User: A phenylalanine with a tyrosine right beside it marks this site on NuoE, a subunit of bacterial NADH-quinone oxidoreductase.

The target is: MFSEQELKKVEEIKSHYPESKAALIPLLWMIQEKQGWISEDSMKYAGDLLNLPYEHVLGVVTFYTMFNKNPVGKIHLQVCTNVSCMLRGGYDLFNYMSGKLGIKNKETTQDGMFTIEEVECLGSCATAPMMQVNNKDFHENLTQEKVDKLIEHFKENVTVKF

The starting minibinder is: QSAEEIRAALRAEQEKAEEALRSGDYDEIDLQMLFLDSFDVLMEYMRWKAEGGEPDEELRREFAEAMKLQRRLMMRARRQWLRANQ

Predicted starting complex, target first:
Amino acid sequence: MFSEQELKKVEEIKSHYPESKAALIPLLWMIQEKQGWISEDSMKYAGDLLNLPYEHVLGVVTFYTMFNKNPVGKIHLQVCTNVSCMLRGGYDLFNYMSGKLGIKNKETTQDGMFTIEEVECLGSCATAPMMQVNNKDFHENLTQEKVDKLIEHFKENVTVKF
Amino acid sequence: QSAEEIRAALRAEQEKAEEALRSGDYDEIDLQMLFLDSFDVLMEYMRWKAEGGEPDEELRREFAEAMKLQRRLMMRARRQWLRANQ
């Protein structure tokens, strides 16, 4: 499942902790970055790498909602809509994006390109409206114009990567 | 484990998480170690409940707050991880 280089990275991470189970969260992020989501087979693989029971790994993946248990689109738009973000227009922005893309919460566009999701606090409510893309890039102080530009950017780049 | 022991453990982990979120001094590895300790406490709560433990309203609220802080801690660690591995 992981390459030799990825396995070396896992061993490096494990060496930083007195217990190998501490590497679970970084490992789950590595899996999700590679595959877009965390399958049951991936959870078993992670457990084997860290000598953790499957049930422990499943508990972490289920407990922390940022880990995807189902496939997502190539561009996963994670829009903050908690109460603090909502007061700054986060829900209005989510509805705009939902309408523009023609999909509802946790749905994926028919071409497999975009998934949109409402998420809880991403630690940046002071800069709402804000979103995260693919659990990596943060986009803050969003407007409809900025979102339009971002969506067009993503469409163009994925098309080029054919 | 008793309800009082779980409550004390949850409060201790919440205080550590709040300090880490206020401070700029915690690196990604430090945050992962805090995350590990906190998750163990959350799982002890879940086991105690599954074995017949009955949390009062205050304990349920403390667990919910600990979960929120845990999520914030994870996202802070994720941001630092991304910077270090780009």

How do they meet?

Reply: The binder's second and third helices lie across that pair, target Phe63 and Tyr64, reaching toward target Tyr17 and Phe138. All structures and outcomes here come from computed predictions, not from measurements.

User: What does L82R do in the binder's third helix?

Reply: Leu82 rests against target Lys136. With arginine, predicted binding is weaker, so leucine stays. The new side chain cannot be placed reliably, though repulsion from the lysine is plausible.

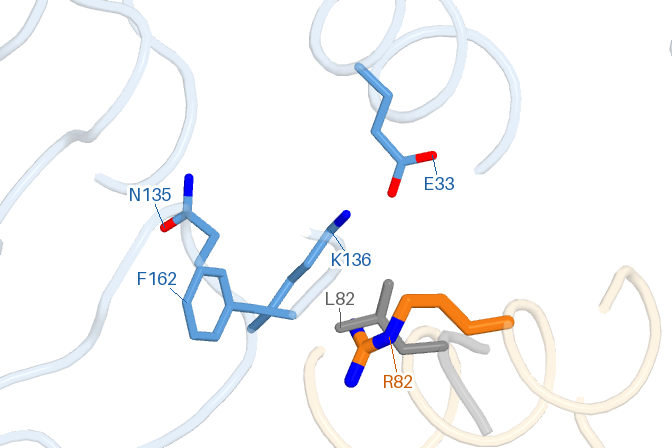
L82R is shown near target Asn135 and Lys136, with the old side chain gray, the new one orange and target residues blue. Throughout, dashed lines are the polar contacts of just the one model drawn; some don't hold up in repeat predictions, and the text doesn't count them.

User: And Q32N, in the second helix?

Reply: Gln32 touches target Tyr17, Ile25 and Pro26. Predicted affinity rises, making this mutant the parent sequence for further changes. Asn32 hydrogen-bonds to Tyr17, and binder Met33 gains contact with target Ala22. The shorter side chain probably positions its amide better.

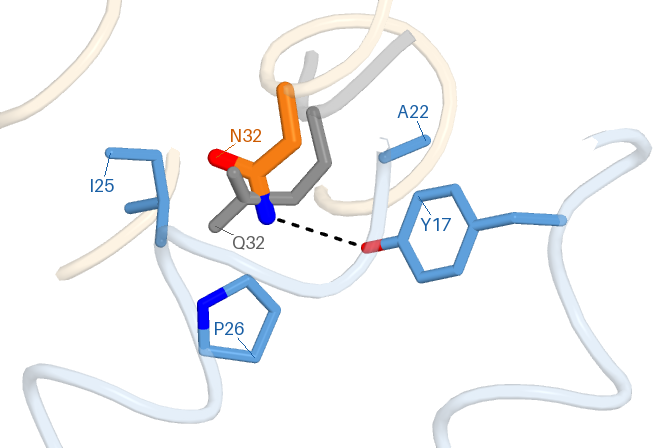
Q32N is shown with target Tyr17, Ile25 and Pro26.

User: What about M75A?

Reply: Met75, in the third helix, only grazes target Cys121, Leu122 and Gln132. Predicted affinity falls, and methionine stays. Alanine still meets Leu122, but binder Gln70 loses its hydrogen bond to target Tyr64, so the cost may be indirect.

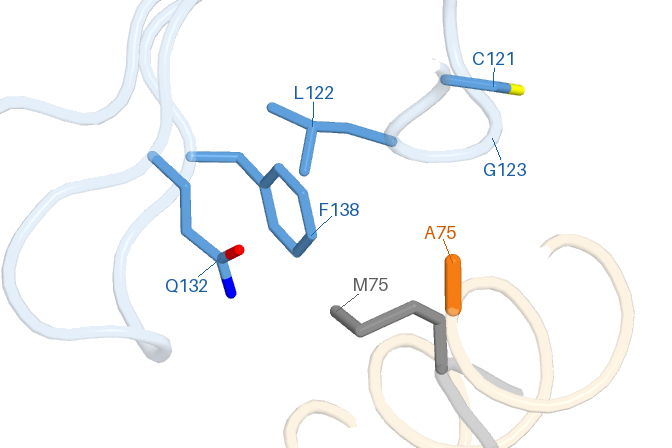
M75A is shown with target Cys121, Leu122 and Gln132.

User: How does M33N fare?

Reply: Binder Met33 covers target Tyr17, Pro18 and Ala22. The mutant has weaker predicted binding and is dropped. Asparagine merely brushes Tyr17, and binder Asn32 loses target Ile25. This largely nonpolar patch seems to prefer a longer, greasier side chain.

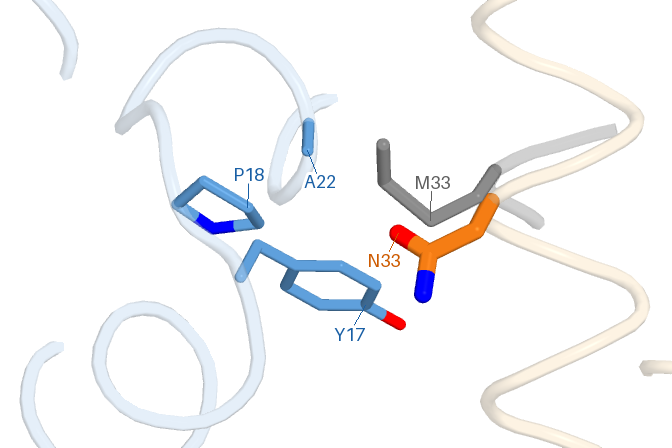
M33N is shown with target Tyr17, Pro18 and Ala22.

User: What happens with M67K/M74L?

Reply: In the third helix, Met67 touches target Phe63, while Met74 meets target Ile25, Tyr64, Met66 and Phe67. Predicted binding is stronger, and both changes carry forward. Lys67 retains Phe63, and Leu74 keeps all but Phe67. Binder Asp40 gains a salt bridge to target Lys21, and binder Arg71 a hydrogen bond to the backbone of target Cys121. The helices may settle better, though neither change can be credited alone.

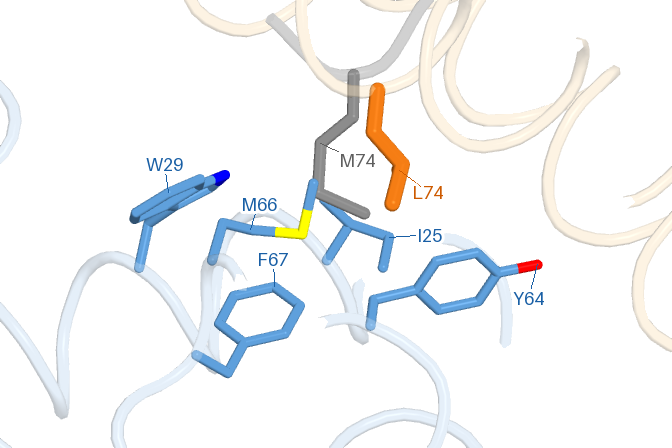
M74L is shown with target Ile25, Tyr64, Met66 and Phe67.

User: And L42V/M43D?

Reply: Both second-helix residues lean on target Phe63. Predicted affinity is about the same, so the parent sequence stands. Val42 keeps that contact, while Asp43 just skims target His56. These positions appear tolerant.

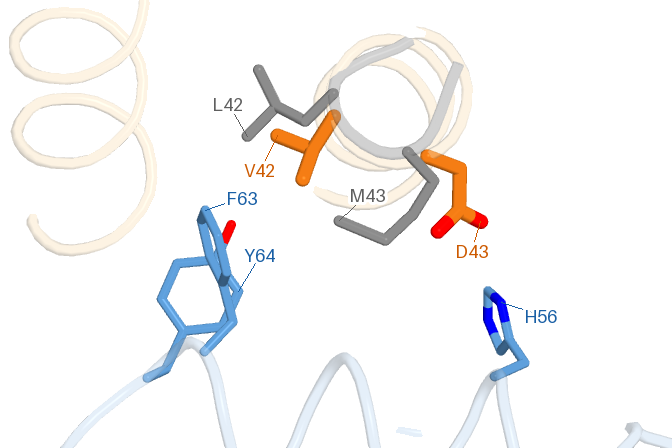
L42V/M43D is shown with target His56, Phe63 and Tyr64.

User: What comes of F39A/R71F?

Reply: Phe39 spans target His56, Gly59, Val60, Phe63 and Tyr64. Arg71 touches target Met66, pairs with Glu120 and bonds to the Cys121 backbone. Predicted binding weakens, and neither change is kept. Ala39 has no lasting contact, and Phe71 retains only Met66. Lost aromatic packing, lost polar bonds or both could be responsible.

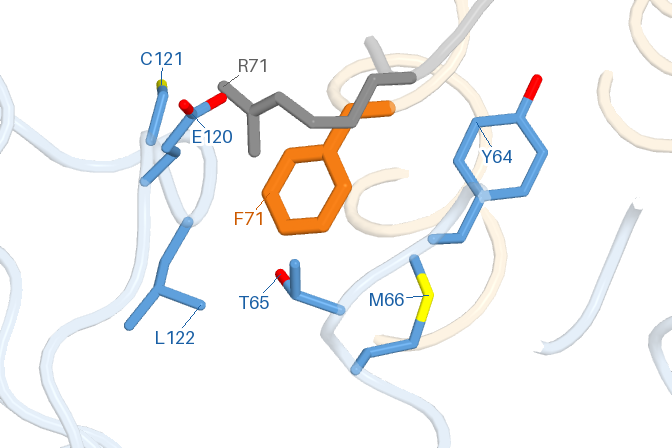
R71F is shown with target Met66, Glu120 and Cys121.

User: What does L36E do?

Reply: Leu36, in the second helix, sits against target Ala22. Predicted affinity rises, and glutamate joins the parent sequence. It touches target Lys21, Ala22 and Leu24 and hydrogen-bonds to His56, while binder Asn32 regains target Pro26. This partly polar spot may be ill suited to leucine's greasy bulk.

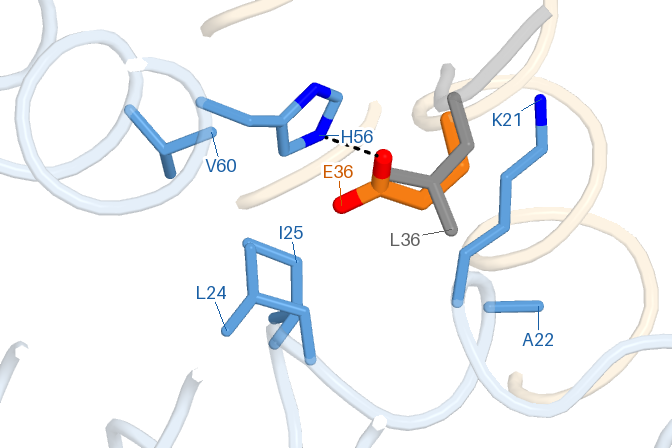
L36E is shown with target Lys21, Ala22, Leu24 and His56.

User: And D40E, one turn along?

Reply: Asp40 forms a salt bridge with target Lys21. Predicted binding is essentially unchanged, and aspartate stays. Glutamate makes the same bridge, suggesting that the flexible lysine accommodates either length.

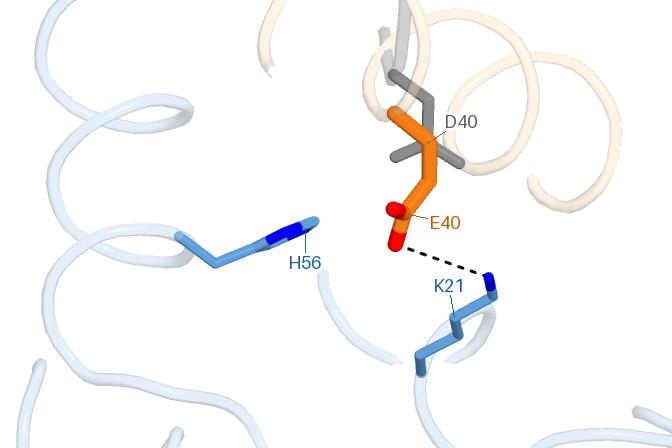
D40E is shown with target Lys21 and His56.

User: How about R78W?

Reply: Arg78, in the third helix, lies on target Trp29, pairs with target Glu33 and hydrogen-bonds to the Asn135 backbone. Predicted binding is far weaker, so arginine stays. Tryptophan keeps the backbone bond and touches target Trp29, Glu33 and Lys136, but cannot form the salt bridge. Binder Arg71 also loses a bond to the backbone of target Glu120. A rigid, neutral ring seems a poor substitute for a flexible cation here.

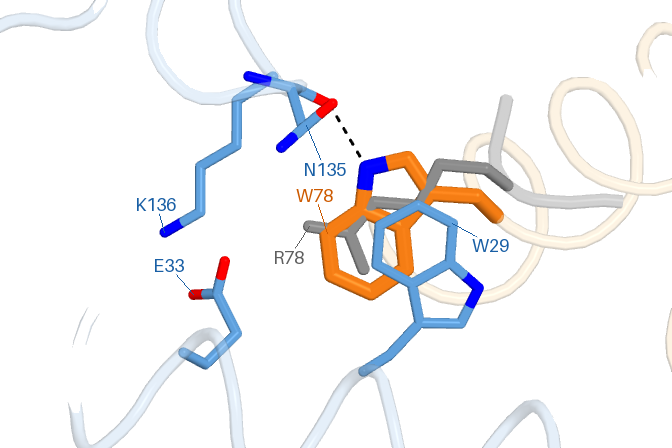
R78W is shown with target Trp29, Glu33, Asn135 and Lys136.

User: What happens with E36A?

Reply: Glu36 touches target Lys21, Ala22 and Leu24 and bonds to His56. Alanine gives stronger predicted binding and is carried forward. It keeps only Lys21 and Ala22, while binder Asp37 gains a salt bridge to Lys21. The His56 bond is apparently dispensable. Since alanine beats glutamate, which beats leucine, a small side chain may simply fit best.

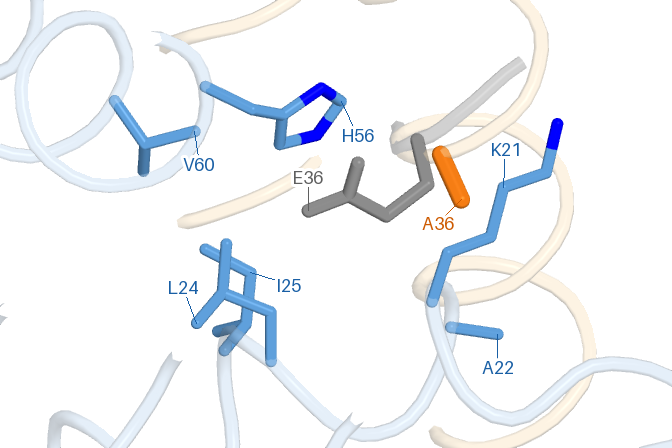
E36A is shown with target Lys21, Ala22, Leu24 and His56.

User: And L42F?

Reply: Leu42 contacts target Phe63. Predicted affinity holds about level, leaving the parent sequence as it is. Phenylalanine meets the same ring. Binder Arg83 gains a salt bridge to target Glu140, but binder Phe39 loses target Tyr64, so gains and losses may cancel.

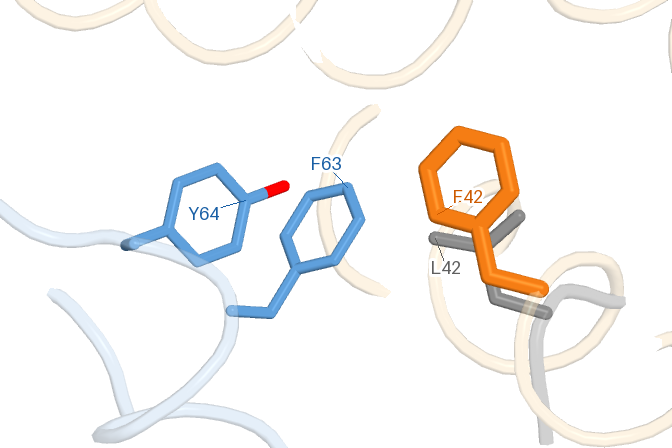
L42F is shown with target Phe63 and Tyr64.

User: What about F35M/Q70L, one change on each helix?

Reply: Phe35 lies against target Ile25, Val60 and Tyr64, and Gln70 hydrogen-bonds to that tyrosine. Predicted affinity rises, and both enter the parent sequence. Met35 touches target Ile25, Tyr64 and Met66, and its backbone hydrogen-bonds to Tyr64. Leu70 hardly reaches target Phe63, but binder Arg71 now meets that ring, and binder Met75 gains target Tyr64 and Thr65. Together the changes may allow better packing around the aromatic pair.

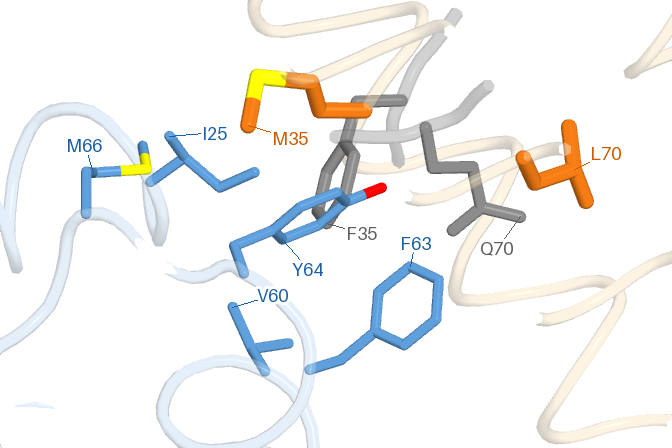
F35M/Q70L is shown with target Ile25, Phe63, Tyr64 and Met66.

User: How does F39M fare?

Reply: Phe39 covers target His56, Gly59, Val60 and Phe63. Predicted binding is weaker, so phenylalanine remains. Methionine reaches target Val60, Phe63 and Tyr64 but misses His56 and Gly59, and binder Met35 loses target Tyr64 and Met66. A flat ring probably fills the space over the glycine better.

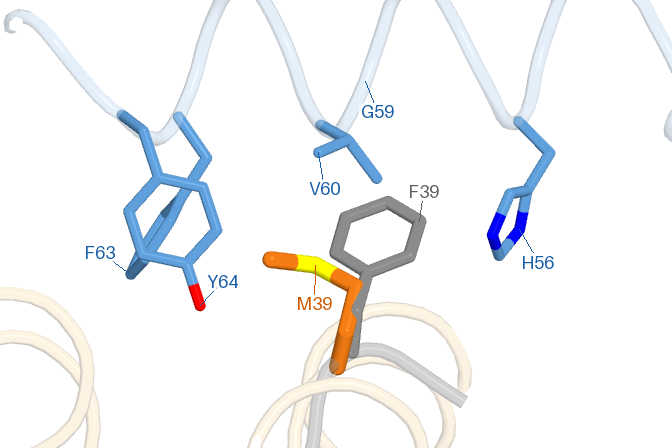
F39M is shown with target His56, Gly59, Val60 and Phe63.

User: And L74M?

Reply: Leu74 now rests on target Tyr64. With methionine restored, predicted affinity falls, so leucine is kept. Met74 reaches target Ile25, Trp29, Tyr64 and Phe67, yet binder Met35 loses its hold on Tyr64 and Met66, and binder Asp37 approaches the like-charged target Glu19. The binder's two methionines may compete for space, so that one gains at the other's expense.

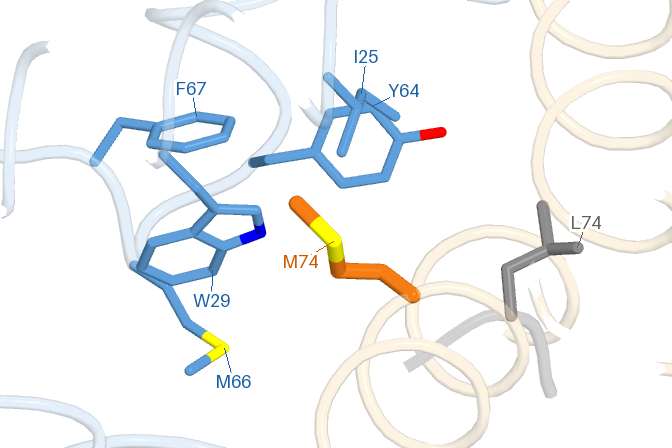
L74M is shown with target Ile25, Trp29, Tyr64 and Phe67, with the old binder overlaid on the new pose.

User: What does D40V/R78D do?

Reply: Asp40 pairs with target Lys21, while Arg78 touches target Met66 and bonds to the Asn135 backbone. Predicted affinity falls sharply, and the mutant is dropped. Val40 touches Lys21 without a salt bridge, and Asp78 meets target Trp29 without the backbone bond. Binder Met35 again loses Tyr64 and Met66. Both lost polar links probably matter, but their shares cannot be separated.

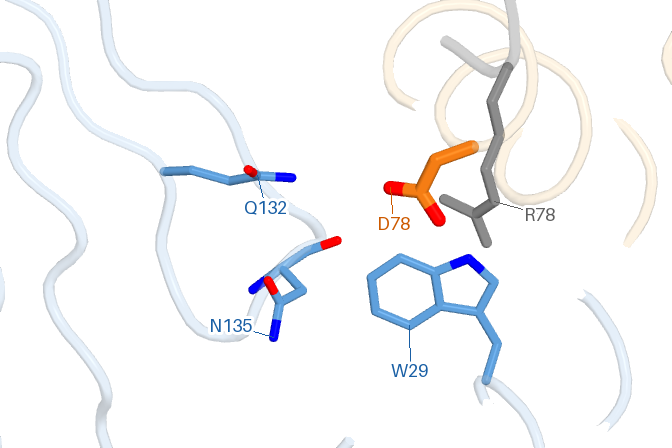
R78D is shown with target Trp29, Gln132 and Asn135, with the old binder overlaid on the new pose.

User: Which design comes out best overall?

Reply: It carries Q32N/F35M/L36A/M67K/Q70L/M74L. Its predicted binding is far stronger than the starting design's, and its interface is modelled with confidence.

Its sequence is: QSAEEIRAALRAEQEKAEEALRSGDYDEIDLNMLMADSFDVLMEYMRWKAEGGEPDEELRREFAEAKKLLRRLLMRARRQWLRANQ

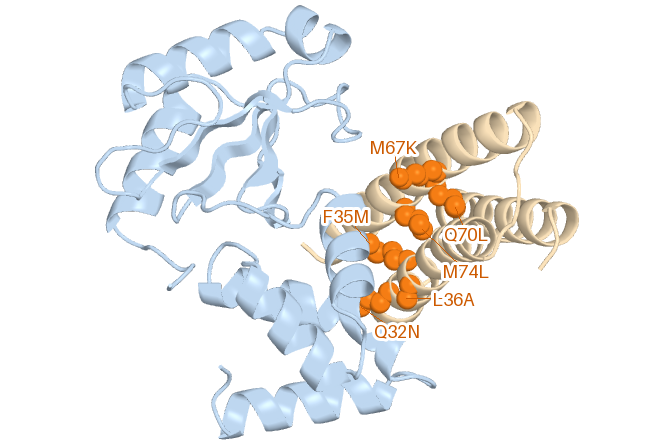
The final complex is shown with the target pale blue, the binder pale orange and side chains that differ from the start as orange spheres.

User: So what does this target want from a binder?

Reply: On the binder's second helix, the predictions favor a short amide at 32 for target Tyr17, methionine at 33 over target Pro18, a small residue at 36, and an aromatic ring at 39 against target Gly59 and Phe63. Either acid at 40 pairs with target Lys21, and 42 accepts several hydrophobic sizes.

Around the target's aromatic pair, they favor binder Leu74, and Met35 together with Leu70. Binder Lys67 is compatible, though never tested alone. Farther along the third helix, they favor methionine at 75, arginine at 78 for the backbone of target Asn135, and leucine at 82. Binder Arg79 and Arg83 add modelled polar links whose importance is untested.

The predictions argue against trimming 39 or 75, a short polar residue at 33, a positive charge at 82 and, above all, a bulky neutral ring in place of binder Arg78.